# Minibinder replacements against a rhodanese domain-containing protein

The target was a rhodanese domain-containing protein from an Acidobacteriota bacterium.

Target sequence: MDFILSISGEELYEAISRGNDFVLADICPAESFKPGLIPGAINLPWSQISELAEQVITSKDAEIVVFSTNWDAGATVACTVELIEMGYTNVRFYIRELNHLIETSRKFESVFKSSQIVAA

Starting binder: MITAEEVLDALQKLKNESDLSPEEKKDVQGYIDFFKDVIEFIKKTGKPSLLDIAVKILIKFLFQ

The predicted pose of the binder on its target:
């Protein structure tokens, strides 16, 4: 599986439709969270994630998908990083806005490989 | 080990120095903006150890 740290919208939709037992975590502020809008989603506000995650997600090997209904891509990735640092071993993120960038990265693969980024 | 600044510098050089169309330059700017958002957010947490992890994730994002 080449999508260790991100999940496509199609993969996420299929997982929700099958009734998978994964944790779908919305990191938006609590005042923005709308229970039931996204089936099965729980609210883990980004500002409280280090305090709340172990209370809400007790298994460190649970499958977790992190997203944000207020479309904060930076917070979404940062929360994913924080969960990984806390010892969660099966964390991915979903950011709808990035589907175009994912497709673009495949188009630029040879250019990225010739850049200083690959040399590191 | 590559740093966040080195990744951003490399993306900026790619945007400025490569023979890219205006649409392609806009796409590269999209990567720059995304990386900046993540890095800035992590700096706000006051946990500098997270920055190294974030840079690795962002690099993997480029090559997935």
């Amino acid at each position: 599986m080449d999508f260790i740290l991100s999940i496509s919208g199609e993969e996420l939709y299929e997982a929700i439709s099958r009734g998978n037992d994964f944790v779908l975590a919305d990191i938006c502020p609590a005042e923005s969270f709308k229970p039931g809008l996204i089936p099965g989603a729980i609210n883990l506000p980004w500002s409280q994630i280090s305090e709340l995650a172990e209370q809400v997600i007790t298994s460190k090997d649970a499958e977790i998908v992190v997203f944000s209904t207020n479309w904060d891509a930076g917070a979404t990735v940062a929360c994913t990083v924080e969960l990984i640092e806390m010892g969660y071993t099966n964390v991915r993120f979903y950011i709808r806005e990035l589907n175009h960038l994912i497709e673009t990265s495949r188009k630029f693969e040879s250019v990225f490989k010739s850049s200083q980024i690959v040399a590191a | 080990m590559i740093t966040a600044e080195e990744v951003l510098d490399a993306l900026q050089k790619l945007k400025n120095e490569s023979d890219l169309s205006p649409e392609e330059k806009k796409d590269v700017q999209g990567y720059i903006d995304f990386f900046k958002d993540v890095i800035e957010f992590i700096k706000k947490t006051g946990k500098p150890s997270l920055l190294d992890i974030a840079v690795k994730i962002l690099i993997k994002f480029l090559f997935q």

All structures and changes in binding described here were predicted, not measured.

## 1. V7I, E24Y, I53A, L62A

In the starting binder, V7 grazed target I117, E24 lay against F108, I53 met V81 and E85, and L62 touched F112 and I117. Under these replacements, predicted affinity held about steady, and the starting design remained the current lead.

Binder Y24 still met target F108, but A53 kept only E85, A62 merely brushed S105, and I7 had no stable partner. New contacts from binder K60 and F61 to target L5 and F93 may have offset the losses.

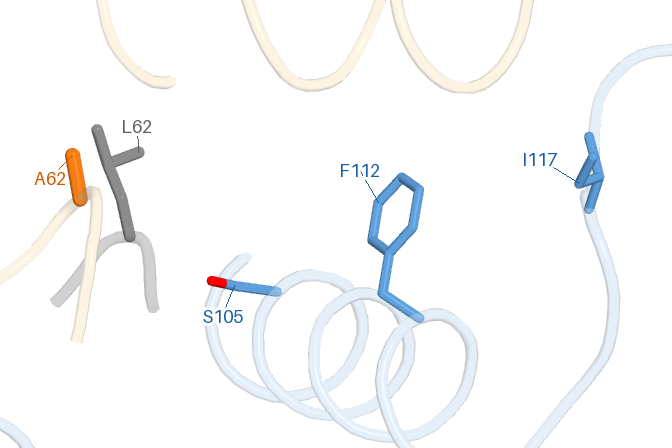
L62A beside target S105, F112 and I117, with the old side chain gray, the new one orange and target residues blue. Only one of the repeated predictions is pictured each time, with dashes for its possible hydrogen bonds; a bond that most other predictions lack is treated as absent in the text.

## 2. E24D, F34H, L62I, F63W

Binder E24 touched target F108, F34 sat among A73, V77, I95 and L98, and L62 and F63 shared F112 and I117. The replacements greatly weakened predicted binding.

The complex could not be modelled reliably. Polar histidine may have suited the hydrophobic patch poorly, but its effect was not isolated.

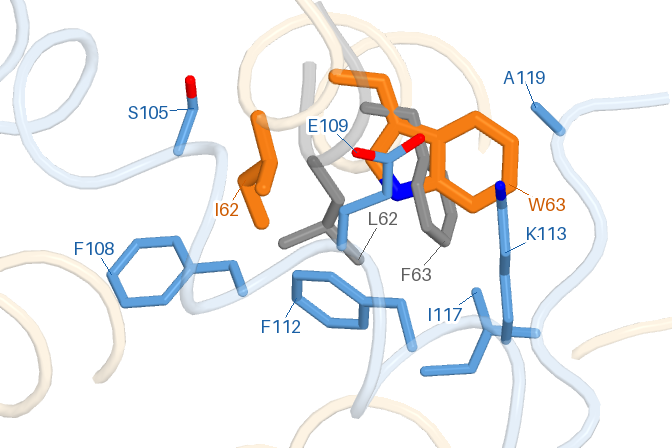
F63W and L62I near target residues including F112, K113 and I117.

## 3. A10I, F34L, I57V, L62V

Binder A10 touched target I117, F34 covered the patch around V77, I57 met L5 and V81, and L62 met F112 and I117. The variant's affinity was estimated to be higher than the current lead's, and all four replacements were carried forward.

Binder I10 reached target F112, L34 kept A73 and L98, V57 met I4 and V81, and V62 only skimmed S105. Three smaller hydrophobic side chains may have let the helices settle differently, as binder A54 also gained target V81.

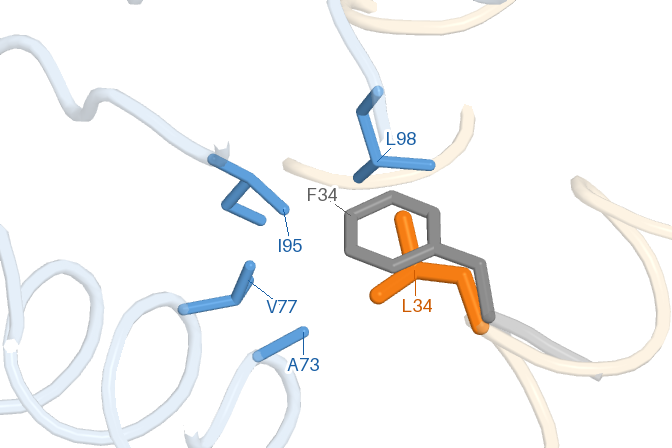
F34L among target A73, V77, I95 and L98.

## 4. D27N, A54S

Binder D27 lightly touched target H100 and L101, while A54 rested on V81. Under this pair, predicted affinity went down.

Binder N27 leaned on target L101, but S54 hardly reached V81. A hydroxyl beside that nonpolar valine, or the lost charge at binder position 27, could have been responsible.

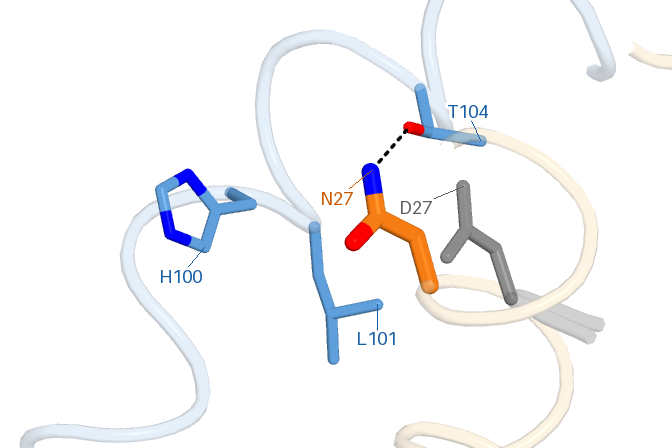
D27N beside target H100, L101 and T104.

## 5. Y31H, V38Y, F41A, F61W

Binder Y31 touched target L101, V38 met G74 and V77, F41 covered W46, G74, A75 and A78, and F61 met S6, F93 and L98. The replacements sharply weakened modelled binding.

No dependable binding arrangement emerged. F41A removed a well-seated ring, while V38Y and F61W added bulk where space may have been short.

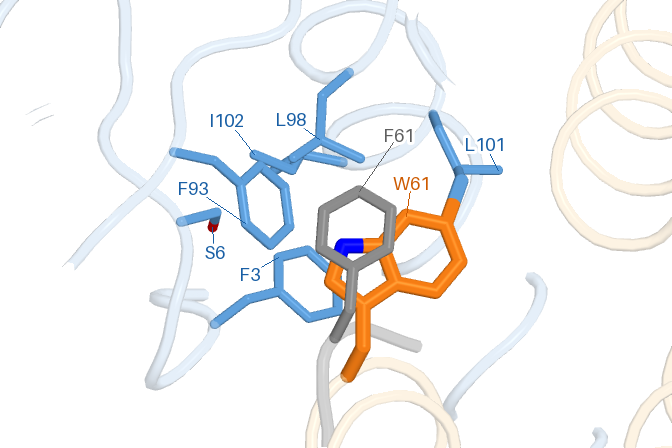
F61W near target residues including S6, F93 and L98.

## 6. M1S, I53L

Binder M1 grazed target A120, and I53, in the third helix, lay against V81 and E85. Estimated affinity rose above the current lead's, so both replacements were kept.

Binder L53 added target I84 to those contacts, T45 gained W46, and S1 had no lasting contact. Leucine branches farther from the backbone and favors helices, which plausibly helped, although M1S may also have contributed.

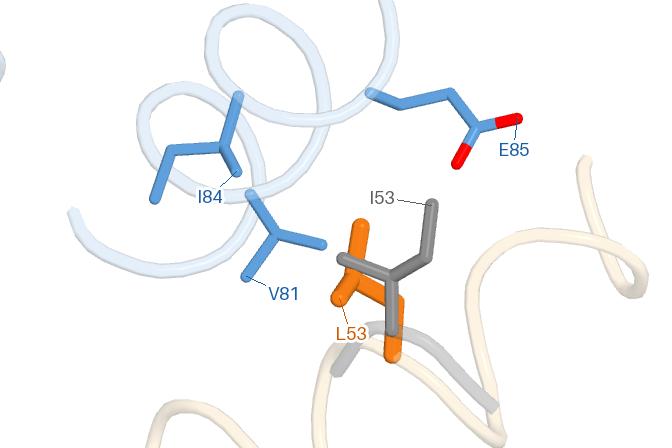
I53L against target V81, I84 and E85.

## 7. L20Y, T45L, A54L, I59A

Binder loop residue L20 touched target F108, T45 met W46, and A54 met V81, while I59 had no regular partner. Under these replacements, predicted affinity fell steeply.

The binder could not be placed with confidence. Crowding between binder L54 and target V81 was one possible cause.

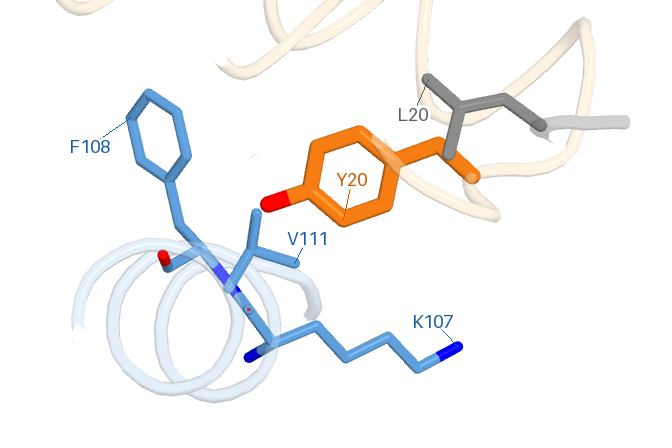
L20Y beside target K107, F108 and V111.

## 8. P22K, D27E, I42L

In the binder's second helix, P22 made no stable target contact, D27 hydrogen-bonded to target H100 and T104, and I42 touched A78. The replacements strengthened predicted binding, and this variant became the current lead.

Binder E27 lay against target L101 and T104 without those hydrogen bonds, L42 kept A78, and K22 remained uninvolved. Glutamate's longer reach or a more stable helix might explain the shared gain.

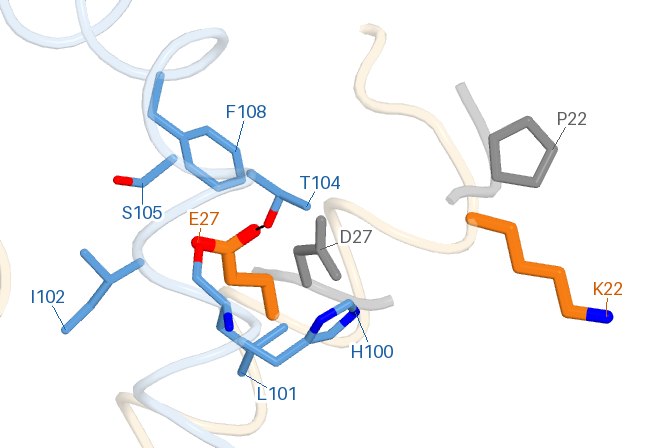
D27E and P22K, with target residues including H100, L101 and T104.

## 9. E27D, F61L

Binder E27 touched target L101 and T104, and F61 nestled among S6, F93, I95 and L98. The variant's affinity was estimated to be lower than the current lead's.

Binder D27 recovered hydrogen bonds to target H100 and T104, but L61 kept only F93 and L98. The restored bonds apparently could not make up for a less completely filled hydrophobic site.

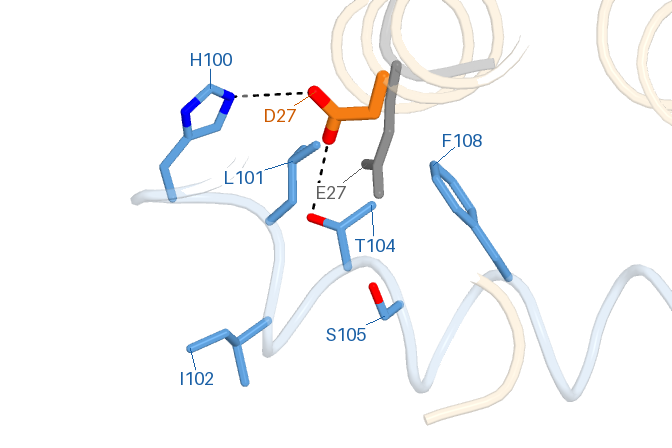
E27D near target residues including H100, L101 and T104.

## 10. V7T, F61L

Binder V7 had no consistent contact, while F61 occupied the site around target F93 and L98. Under these replacements, computed affinity went down.

Binder T7 brushed target F112, L61 retained only F93, and E27 lost L101. Two declines sharing F61L suggested that the ring mattered, though that replacement was never tried alone.

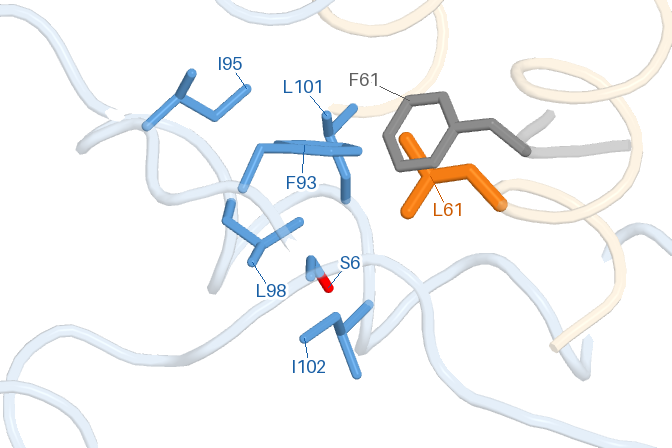
F61L among target residues including S6, F93, I95 and L98.

## 11. E27D, L50I, Q64E

Binder E27 met target L101 and T104, L50 touched E82 and E85, and terminal Q64 lay on I4. The replacements greatly weakened predicted binding.

Binder E64 lost target I4, whereas I50 added V81 and D27 hydrogen-bonded to T104. These contacts did not explain so large a drop, though extra negative charge may have been unfavorable against an acidic target.

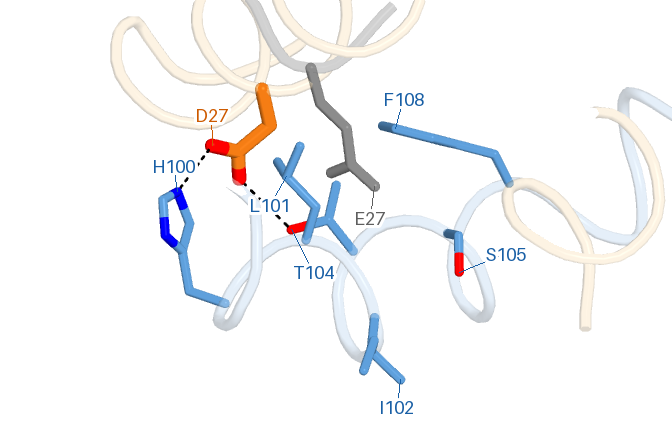
E27D alongside target residues including L101 and T104.

## 12. E27Q, L42Y

Binder E27 rested on target L101 and T104, and L42 on A78. The variant's affinity was estimated to be far below the current lead's.

Binder Q27 shifted to target I102. Y42 kept target A78, but binder T45 lost W46, and K47 and L50 stopped resting against E82. The bulky tyrosine may have displaced its neighbors, and losing the glutamate's charge may also have mattered.

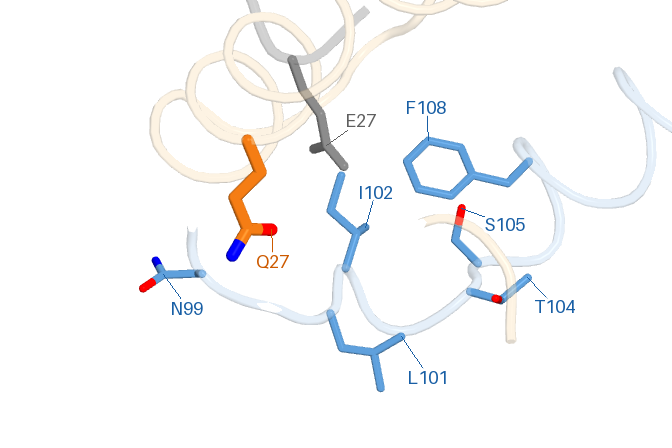
E27Q near target residues including L101, I102 and T104.

## 13. E5D, L51I, V55I

Binder E5, L51 and V55 all lacked persistent target contacts. Under these replacements, predicted affinity stayed about level, and the current lead was retained.

The new side chains also stayed off the target, although binder E27 lost target T104. Conservative changes outside the interface seemed to be tolerated.

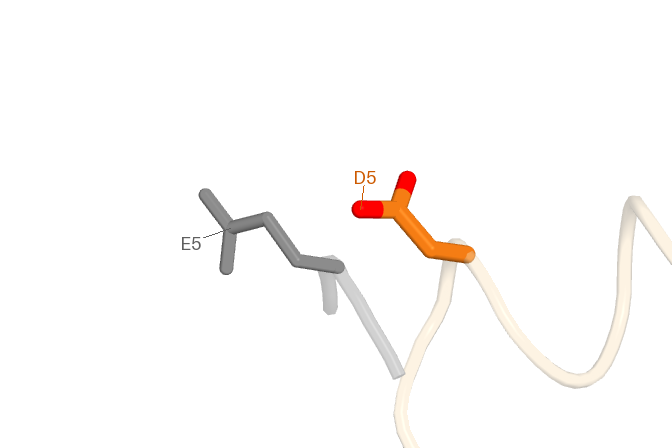
E5D, with no target residue near enough to be drawn.

## 14. L53P, V57I

Binder L53 spanned target V81, I84 and E85, and V57 touched L5 and V81. The pair weakened modelled binding.

Binder P53 kept only target E85, while I57 added I84. Proline lacks the backbone hydrogen-bond donor that a helix needs, making it the likelier cause.

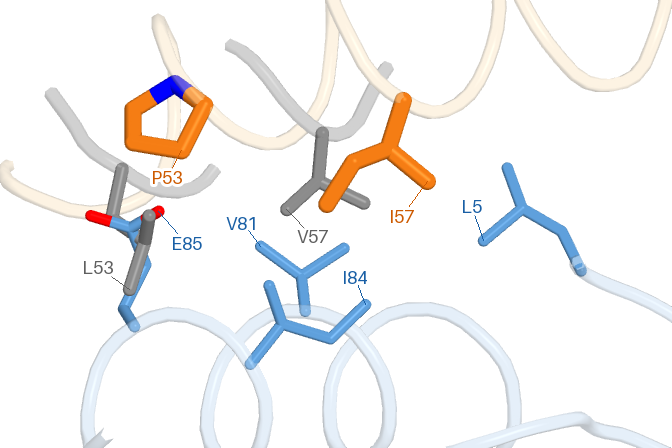
V57I and L53P against target L5, V81, I84 and E85.

## 15. L14F, L53Y

Binder L14 just reached target V111, and L53 covered V81, I84 and E85. Estimated affinity was much lower than the current lead's.

Binder F14 engaged target K107, F108 and V111, and the backbone of V62 hydrogen-bonded to S105, while Y53 lost E85. The contacts alone did not account for the decline, but the larger rings may have strained the fit.

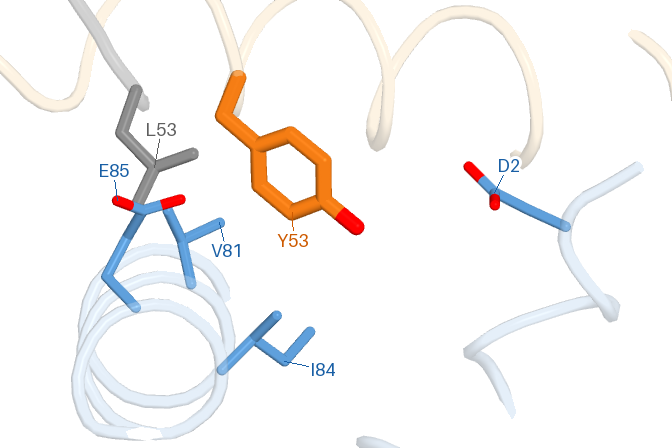
L53Y near target D2, V81, I84 and E85.

## 16. Y31F, K47L, L53W, A54M

Binder Y31 touched target L98, K47 formed a salt bridge with E82, L53 met V81, I84 and E85, and A54 sat on V81. Under these replacements, predicted affinity dropped sharply.

No trustworthy model of the complex resulted. Leucine could not preserve the salt bridge, and tryptophan and methionine probably crowded target V81.

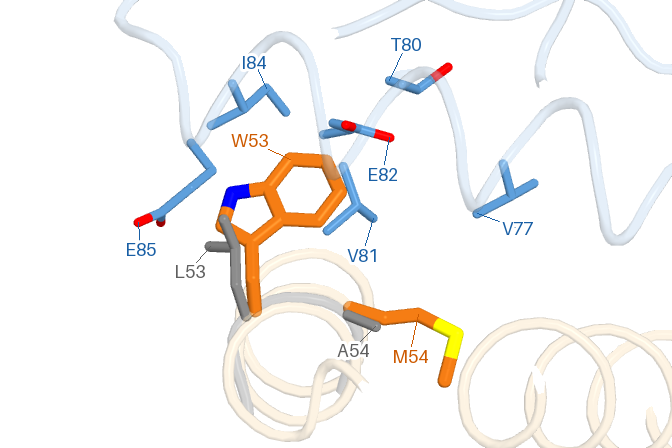
L53W and A54M laid onto the current lead's pose, near target residues including V81, I84 and E85.

## What this target wants from a binder

The best design was variant 8, with predicted binding far stronger than at the start. It carried M1S, A10I, P22K, D27E, F34L, I42L, I53L, I57V and L62V.

Final binder: SITAEEVLDILQKLKNESDLSKEEKKEVQGYIDLFKDVIEFLKKTGKPSLLDLAVKVLIKFVFQ

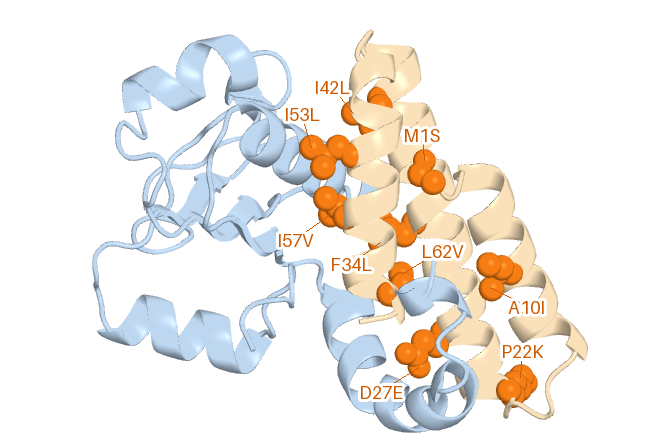
The final complex, with the target pale blue, the binder pale orange and the replaced side chains as orange spheres.

The predictions favored a closely fitted hydrophobic face on the binder's second and third helices. Aliphatic L34, V38, L42 and L58 lined target A73 to A78, while L53, V57 and the small A54 surrounded target V81. Aromatic rings suited binder position 41, against target W46, and position 61, against F93, I95 and L98. At the edges, binder K47 and E24 formed salt bridges with target E82 and K107, and E27 reached L101 and T104.

The predictions disfavored variants with proline or aromatics at binder position 53, polar or larger residues at 54, tyrosine at 38 or 42, an amide at 27, or replacements of F41 or F61. Because every variant combined replacements, these preferences remained inferences.